Editing a minibinder against an Azospirillum pentapeptide repeat-containing protein

The target was a pentapeptide repeat-containing protein from Azospirillum: MSESFRSPDGHQAAPAERRRPSDEALDAVLAAHRLWLESVGREGRQADLRHADLSGRSLWRANLRRARFDGCDLRGADLDHADASGANFDGACLEWASLWNARLGKARLCQADLRNANLDHADLSGANLSEADCTEASLWGARLHGADLRTATGLIGDQLANALGDPDTRLPDRREA

The starting binder was: MTKEEEREELIMMYKDIAGEDADLSNIDELSNEELKEKILEEGLKHIGKHPIRYLFYVRKILR

Co-folded model of the target and the binder:
Amino acid sequence: MSESFRSPDGHQAAPAERRRPSDEALDAVLAAHRLWLESVGREGRQADLRHADLSGRSLWRANLRRARFDGCDLRGADLDHADASGANFDGACLEWASLWNARLGKARLCQADLRNANLDHADLSGANLSEADCTEASLWGARLHGADLRTATGLIGDQLANALGDPDTRLPDRREA
Amino acid sequence: MTKEEEREELIMMYKDIAGEDADLSNIDELSNEELKEKILEEGLKHIGKHPIRYLFYVRKILR
């Protein structure tokens, strides 16, 4: 929602470099983020990729702990084995993204578009999926311990039957009969 | 990604696709390229059961 700017006497678009960073720019963001994590905030900079176009990009095994992806376009992105624990994906588009074996513990995925995403074996423990669209998402072997799925949509019995949960997992009211 | 990391991932994909039918007897003798071929062959046998999962594995292998 705050990703574009309009002026009554003209027009402004989000800066091109922020919208879809070059490979070099993305590498620099991730390097600064790693330093930020390793120094406990003293050096580097927390990754801020809010509203970026990262569609199709590889974030394979990236350290994305507590990174900001709010409103990011991650369609078709490869996040296999990434550690995105505590990261914010609120409103992100992850349609067709692969998060196979990703760590998403306590991640925020509120209102995320997860249609057709591969979340097999992902750790979603404590993650917040309120209002996420999980239509046709694959959750085989995913860990949902303590996850909040109460208002997630598109979850049917086959998706949930192969996922792992506990008494603290909060499931949608409309479950498969 | 190292060759060993790629191999670990390929074996994991093969086990996911083949399930209980996985034939691991010769896995140590296959190159990573041969593992990719084995995954694709096995995926075609099961594509009707879990088409989204197999599509992702095919995409990973062809990249």

All structures and binding effects here were computed, not measured, and may be mistaken.

1. The binder mutant p.His50Asn + p.Tyr57Ala ranked about level with the starting design. Neither could be placed reliably on the target, leaving no contacts to compare. The starting design remained the template, meaning the best design so far, on which each mutant was built.

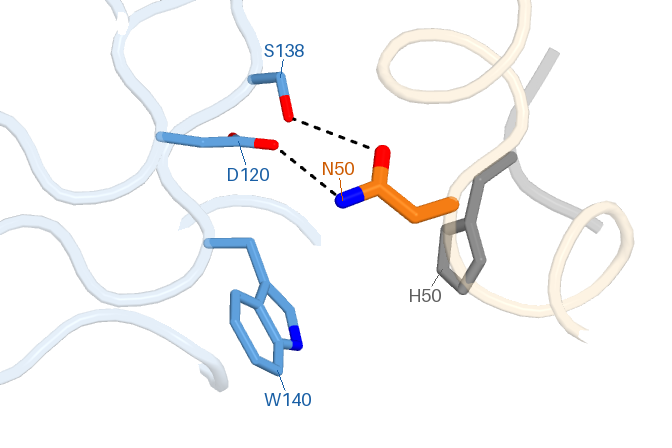
Binder edit p.His50Asn near target Asp120, Ser138 and Trp140, with the old side chain gray, the new one orange and target residues blue. Only one of the repeated predictions is pictured each time, with dashes for its possible hydrogen bonds; the text follows the consensus of the predictions, so the two can differ.

2. With p.Asp16Ala + p.Phe56Arg + p.Tyr57Phe, predicted affinity fell. The binding mode was still uncertain, so contacts could not explain the decline.

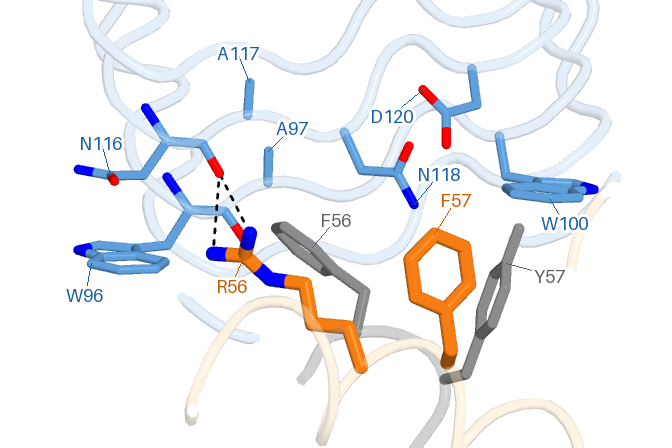
Edits p.Phe56Arg + p.Tyr57Phe near target Trp96, Trp100 and Asn118.

3. The pair p.Ile52Thr + p.Phe56His was predicted to improve binding and became the template. A defined interface emerged. In the binder's third helix, Thr52 lay against target Asn116 and hydrogen-bonded to the backbone of target Glu136. Binder His56 nestled among target Trp96, Ser98, Ala117 and Asn118, bonding to the target backbone at Asn116 and Asn118. Polar side chains probably suited these loops by supplying hydrogen bonds that isoleucine and phenylalanine could not, although neither edit was tested alone.

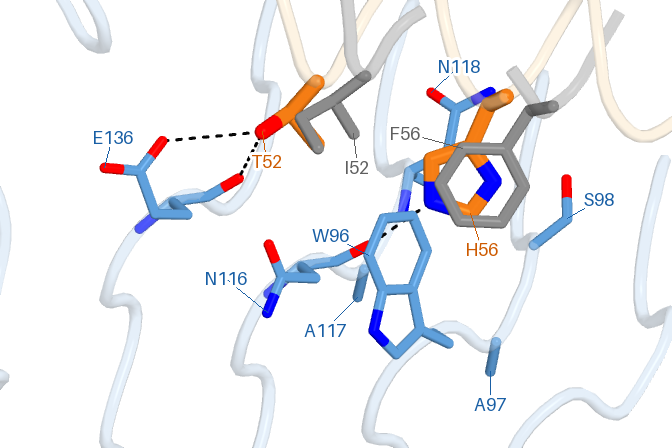
Edits p.Ile52Thr + p.Phe56His with target Trp96, Asn116, Asn118 and Glu136.

4. The mutant p.Met12Ile + p.Asp16Ile + p.Arg53Val ranked far lower. In the template's first helix, Met12 touched target His81 and Trp100, and Asp16 hydrogen-bonded to target Trp100 and His121. Binder Arg53 formed a salt bridge with target Asp120 and leaned on target Trp140. Branched hydrocarbon side chains could not make those polar links, perhaps explaining why the mutant had no dependable placement.

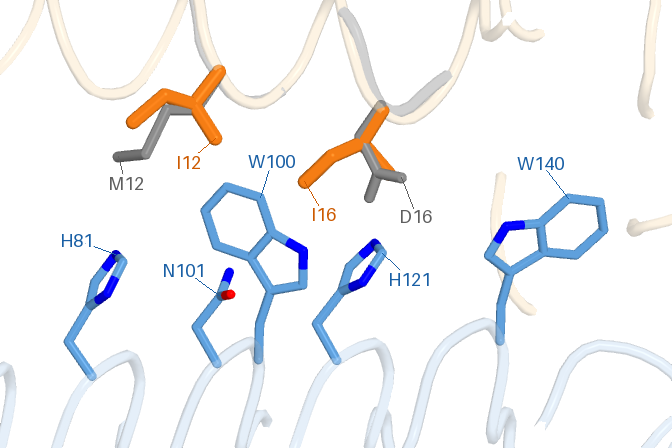
Edits p.Met12Ile + p.Asp16Ile, overlaid on the template's pose, near target His81, Trp100 and His121.

5. The combination p.His50Trp + p.Tyr57Arg was predicted to be severely damaging. Binder His50, in a loop, had rested on target Trp140, while binder Tyr57 had touched and hydrogen-bonded to target Trp100. Added bulk or charge may have interfered, but the mutant's position was too uncertain to tell.

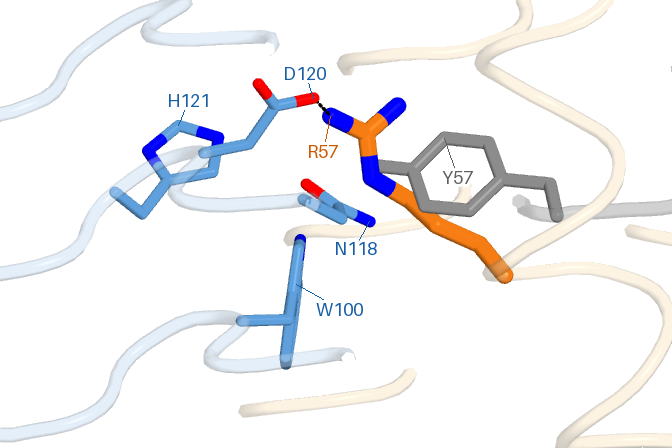
Edit p.Tyr57Arg near target Trp100, Asp120 and His121.

6. Predicted affinity fell sharply with p.Glu5Met + p.Arg53Val + p.Tyr57Leu, and no clear binding mode remained. The replaced residues had contacted target Trp60, Asp120 and Trp100, respectively. Losing the salt bridge from binder Arg53 was again a plausible cause, though not an isolated one.

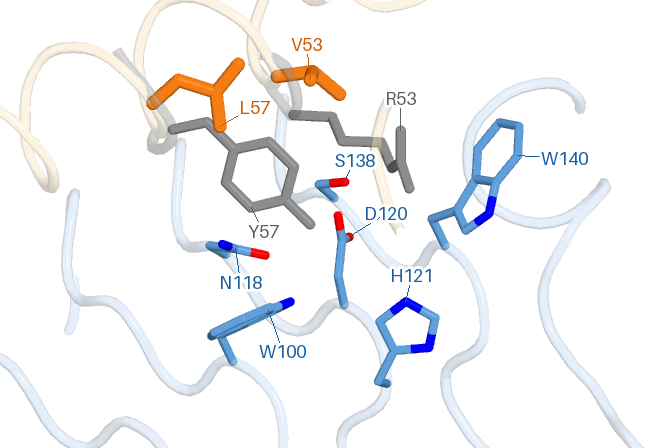
Edits p.Arg53Val + p.Tyr57Leu, overlaid on the template's pose, near target Trp100, Asp120 and Trp140.

7. The single edit p.His56Thr was computed to be unfavorable. Threonine still touched target Asn118 but lost histidine's backbone hydrogen bonds and its contacts with target Trp96, Ser98 and Ala117. Binder Thr52 also lost its contact with target Asn116 and its bond to target Glu136. A new hydrogen bond from binder Tyr57 to target Asp120 did not compensate. Threonine was probably too short for this site.

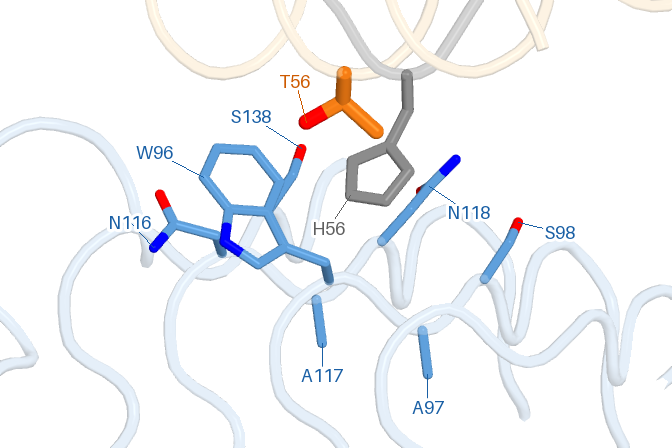
Edit p.His56Thr among target Trp96, Ser98, Asn116 and Asn118.

8. The mutant p.Asp16His + p.Arg53Asp was predicted to impair binding greatly, and its orientation became uncertain. An aspartate at binder position 53 would probably repel target Asp120, the arginine's former partner. The hydrogen bonds from binder position 16 may also have suffered.

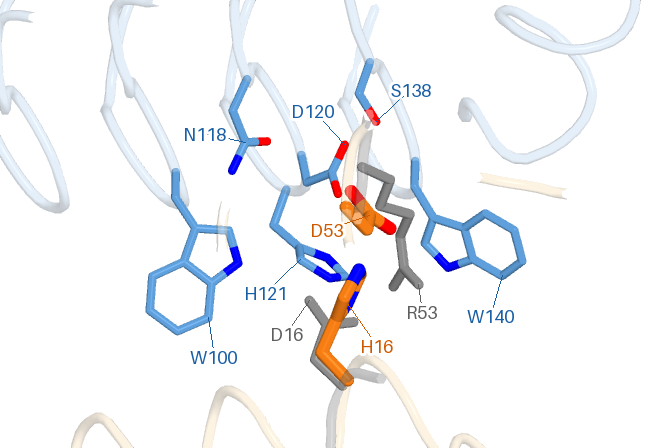
Edits p.Asp16His + p.Arg53Asp, overlaid on the template's pose, near target Trp100, Asp120 and His121.

9. With p.Glu9Ser + p.His56Phe + p.Tyr57Trp, the design ranked lower and lacked a reliable placement. Binder Glu9 had hydrogen-bonded to target His81, which serine might not reach, and a phenylalanine ring could not reproduce the bonds from binder His56 to the target backbone. The larger tryptophan's share was unclear.

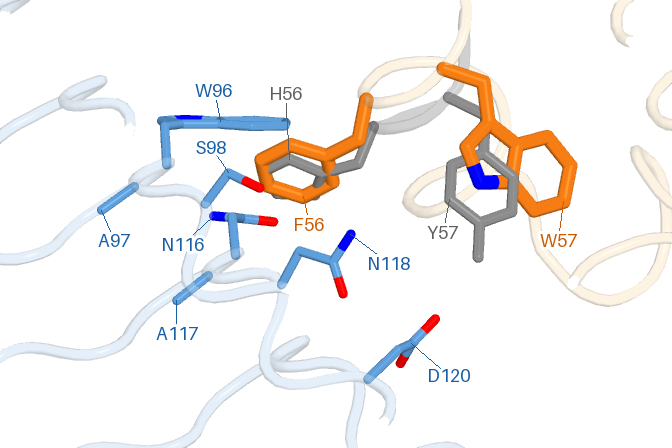
Edits p.His56Phe + p.Tyr57Trp near target Trp96, Asn118 and Asp120.

10. Predicted affinity rose markedly with p.Tyr57Ala alone, and this mutant became the template. Tyrosine's hydrogen bond and packing with target Trp100 disappeared, and alanine made no lasting target contact, so contacts did not explain the gain. Perhaps removing the ring let neighboring residues settle more comfortably. The same edit had brought no evident benefit in mutant 1, whose binder lacked His50, Thr52 and His56.

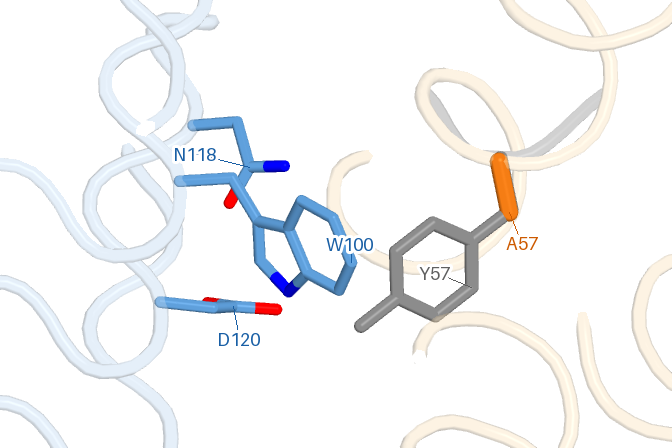
Edit p.Tyr57Ala near target Trp100, Asn118 and Asp120.

11. The set p.Glu9Arg + p.Lys60Leu + p.Arg63Phe was computed to be highly unfavorable, leaving no well-defined interface. Binder Glu9 had hydrogen-bonded to target Trp60 and His81, binder Lys60 had formed a salt bridge with target Asp80, and binder Arg63 had only grazed target Gly76. The first two edits therefore seemed the likelier causes.

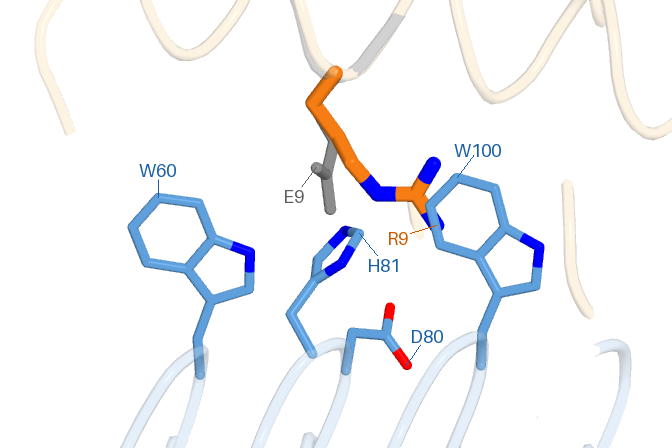
Edit p.Glu9Arg, overlaid on the template's pose, near target Trp60, Asp80 and His81.

12. The mutant p.Glu9Asn + p.Arg53Leu + p.Leu55Val ranked much lower and could not be positioned with confidence. It removed the charge paired with target Asp120 and shortened the side chains that had met target His81 and Trp96. Any of these losses could have contributed.

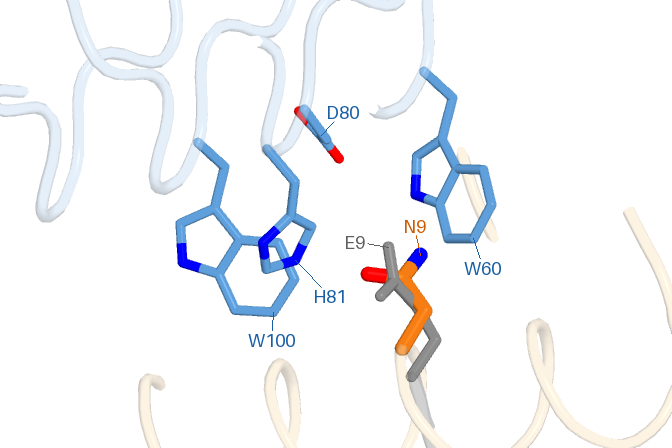
Edit p.Glu9Asn near target Trp60, His81 and Trp100.

13. The pair p.Glu9Tyr + p.His50Arg was predicted to be tolerated, ranking about the same, and was not kept. Binder Tyr9 traded glutamate's hydrogen bonds to target Trp60 and His81 for one to target Asp80. Binder Arg50 stayed against target Trp140 and added hydrogen bonds to target Asn162 and the backbone of target Asp158. Binder Glu5 also gained a salt bridge with target Arg61. New contacts thus did not guarantee a higher rank.

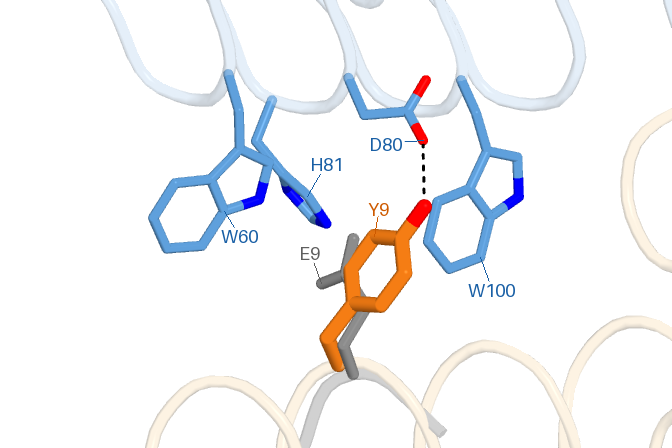
Edit p.Glu9Tyr near target Trp60, Asp80 and His81.

14. Predicted affinity fell with p.Met12Glu + p.His50Arg. Binder Arg50 made the same contacts as in mutant 13. Binder Glu12 still touched target Trp100 and gained a hydrogen bond to target Asn101, but lost methionine's contact with target His81. Binder Asp16 and Arg59 no longer rested against target Trp100 and Trp96, respectively. Placing a charge beside these aromatic rings may have been the cost.

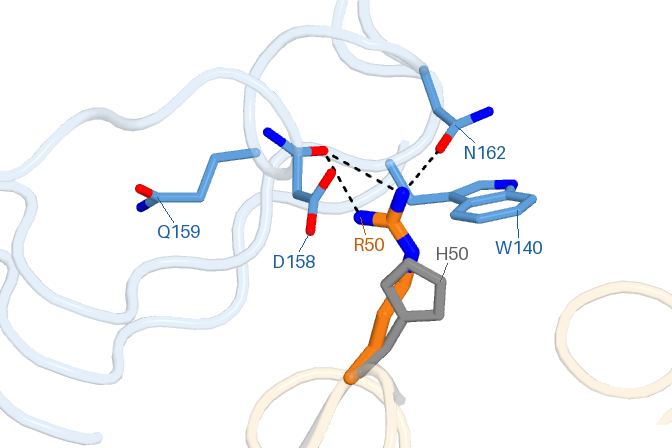
Edit p.His50Arg near target Trp140, Asp158 and Asn162.

15. The mutant p.Glu5Leu + p.Arg53Lys + p.His56Tyr was predicted to be very damaging, and its binding mode was unresolved. Lysine kept the positive charge but lacked arginine's flat end group, which may have suited target Asp120 and Trp140. Tyrosine may equally have overfilled the site by target Asn118, or leucine disturbed the contact with target Trp60.

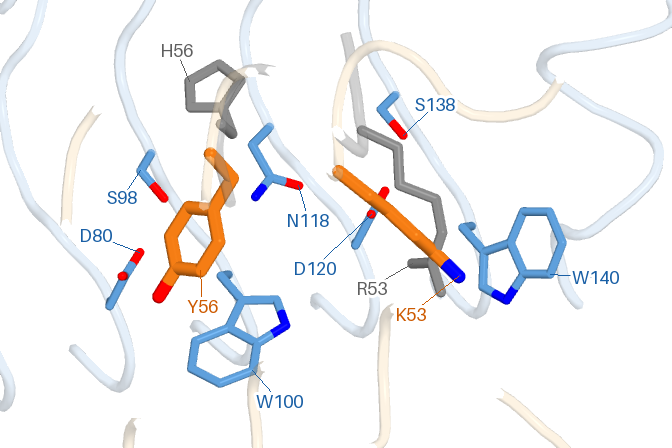
Edits p.Arg53Lys + p.His56Tyr, overlaid on the template's pose, near target Asn118, Asp120 and Trp140.

16. The combination p.Glu9Tyr + p.His46Lys + p.Arg59Leu was predicted to be advantageous and became the template. Binder Tyr9 replaced a negative charge near target Asp80 with a hydrogen bond to it, and lay against target His81 and Trp100. Binder Glu5 gained a salt bridge with target Arg61, and binder Lys60 a hydrogen bond to target Ser98. Binder position 46, in the second helix, had no stable target contact before or after, and Leu59 gave up arginine's contact with target Trp96. Since tyrosine had also appeared in the neutral mutant 13, it could not take sole credit.

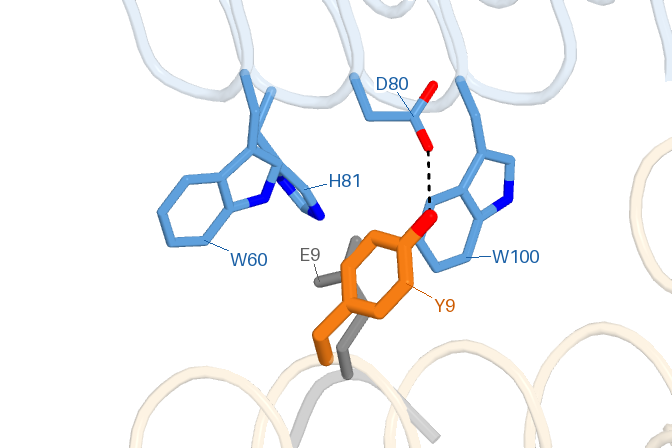
Edit p.Glu9Tyr with target Asp80, His81 and Trp100.

17. The mutant p.Met1Gly + p.Glu5Arg + p.His50Phe ranked lower. Binder positions 1 and 5 both lost contact with target Trp60, and the salt bridge to target Arg61 gave way to two neighboring positive charges. These changes probably outweighed any benefit from binder Phe50, which still touched target Trp140 and also reached target Asp158.

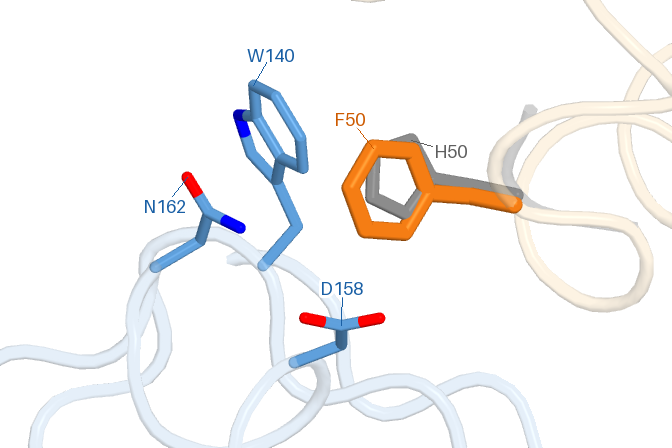
Edit p.His50Phe near target Trp140, Asp158 and Asn162.

The best design was mutant 16, which ranked far above the start and had a confidently modelled interface. It carried p.Glu9Tyr + p.His46Lys + p.Ile52Thr + p.Phe56His + p.Tyr57Ala + p.Arg59Leu.

Its sequence was: MTKEEEREYLIMMYKDIAGEDADLSNIDELSNEELKEKILEEGLKKIGKHPTRYLHAVLKILR

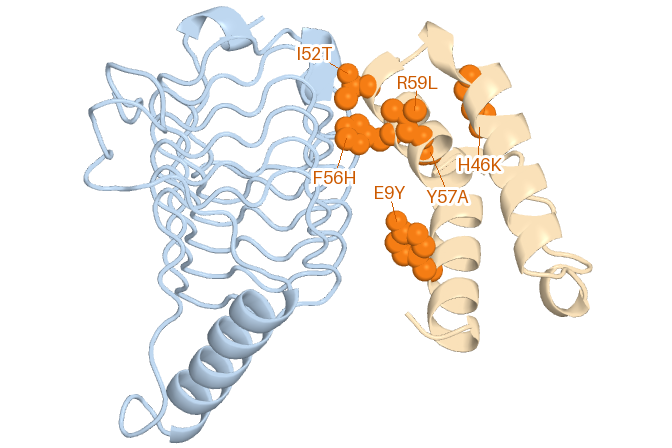
The final complex, with the target pale blue, the binder pale orange and side chains differing from the start as orange spheres.

In the binder's third helix, the predictions favored side chains that hydrogen-bonded to the target's loop backbone, Thr52 and especially His56, next to a small alanine at 57. They also favored Arg53 and Lys60 opposite target Asp120 and Asp80, with Leu55 against target Trp96. In the first helix, the preferred design set an acidic Glu5 beside target Arg61 and an aromatic hydrogen-bond donor, Tyr9, beside target Asp80. Its nonpolar Met12 and Met13 covered target His81 and Trp100, and its Asp16 hydrogen-bonded to target Trp100 and His121. Binder loop residues Met1 and His50 met target Trp60 and Trp140.

The predictions argued against shortening binder His56 or keeping a bulky residue at 57. Less certainly, because those edits came in groups, they disfavored replacing binder Arg53 or Asp16, putting an acid at binder position 12, and facing target Arg61 or Asp120 with a new like charge.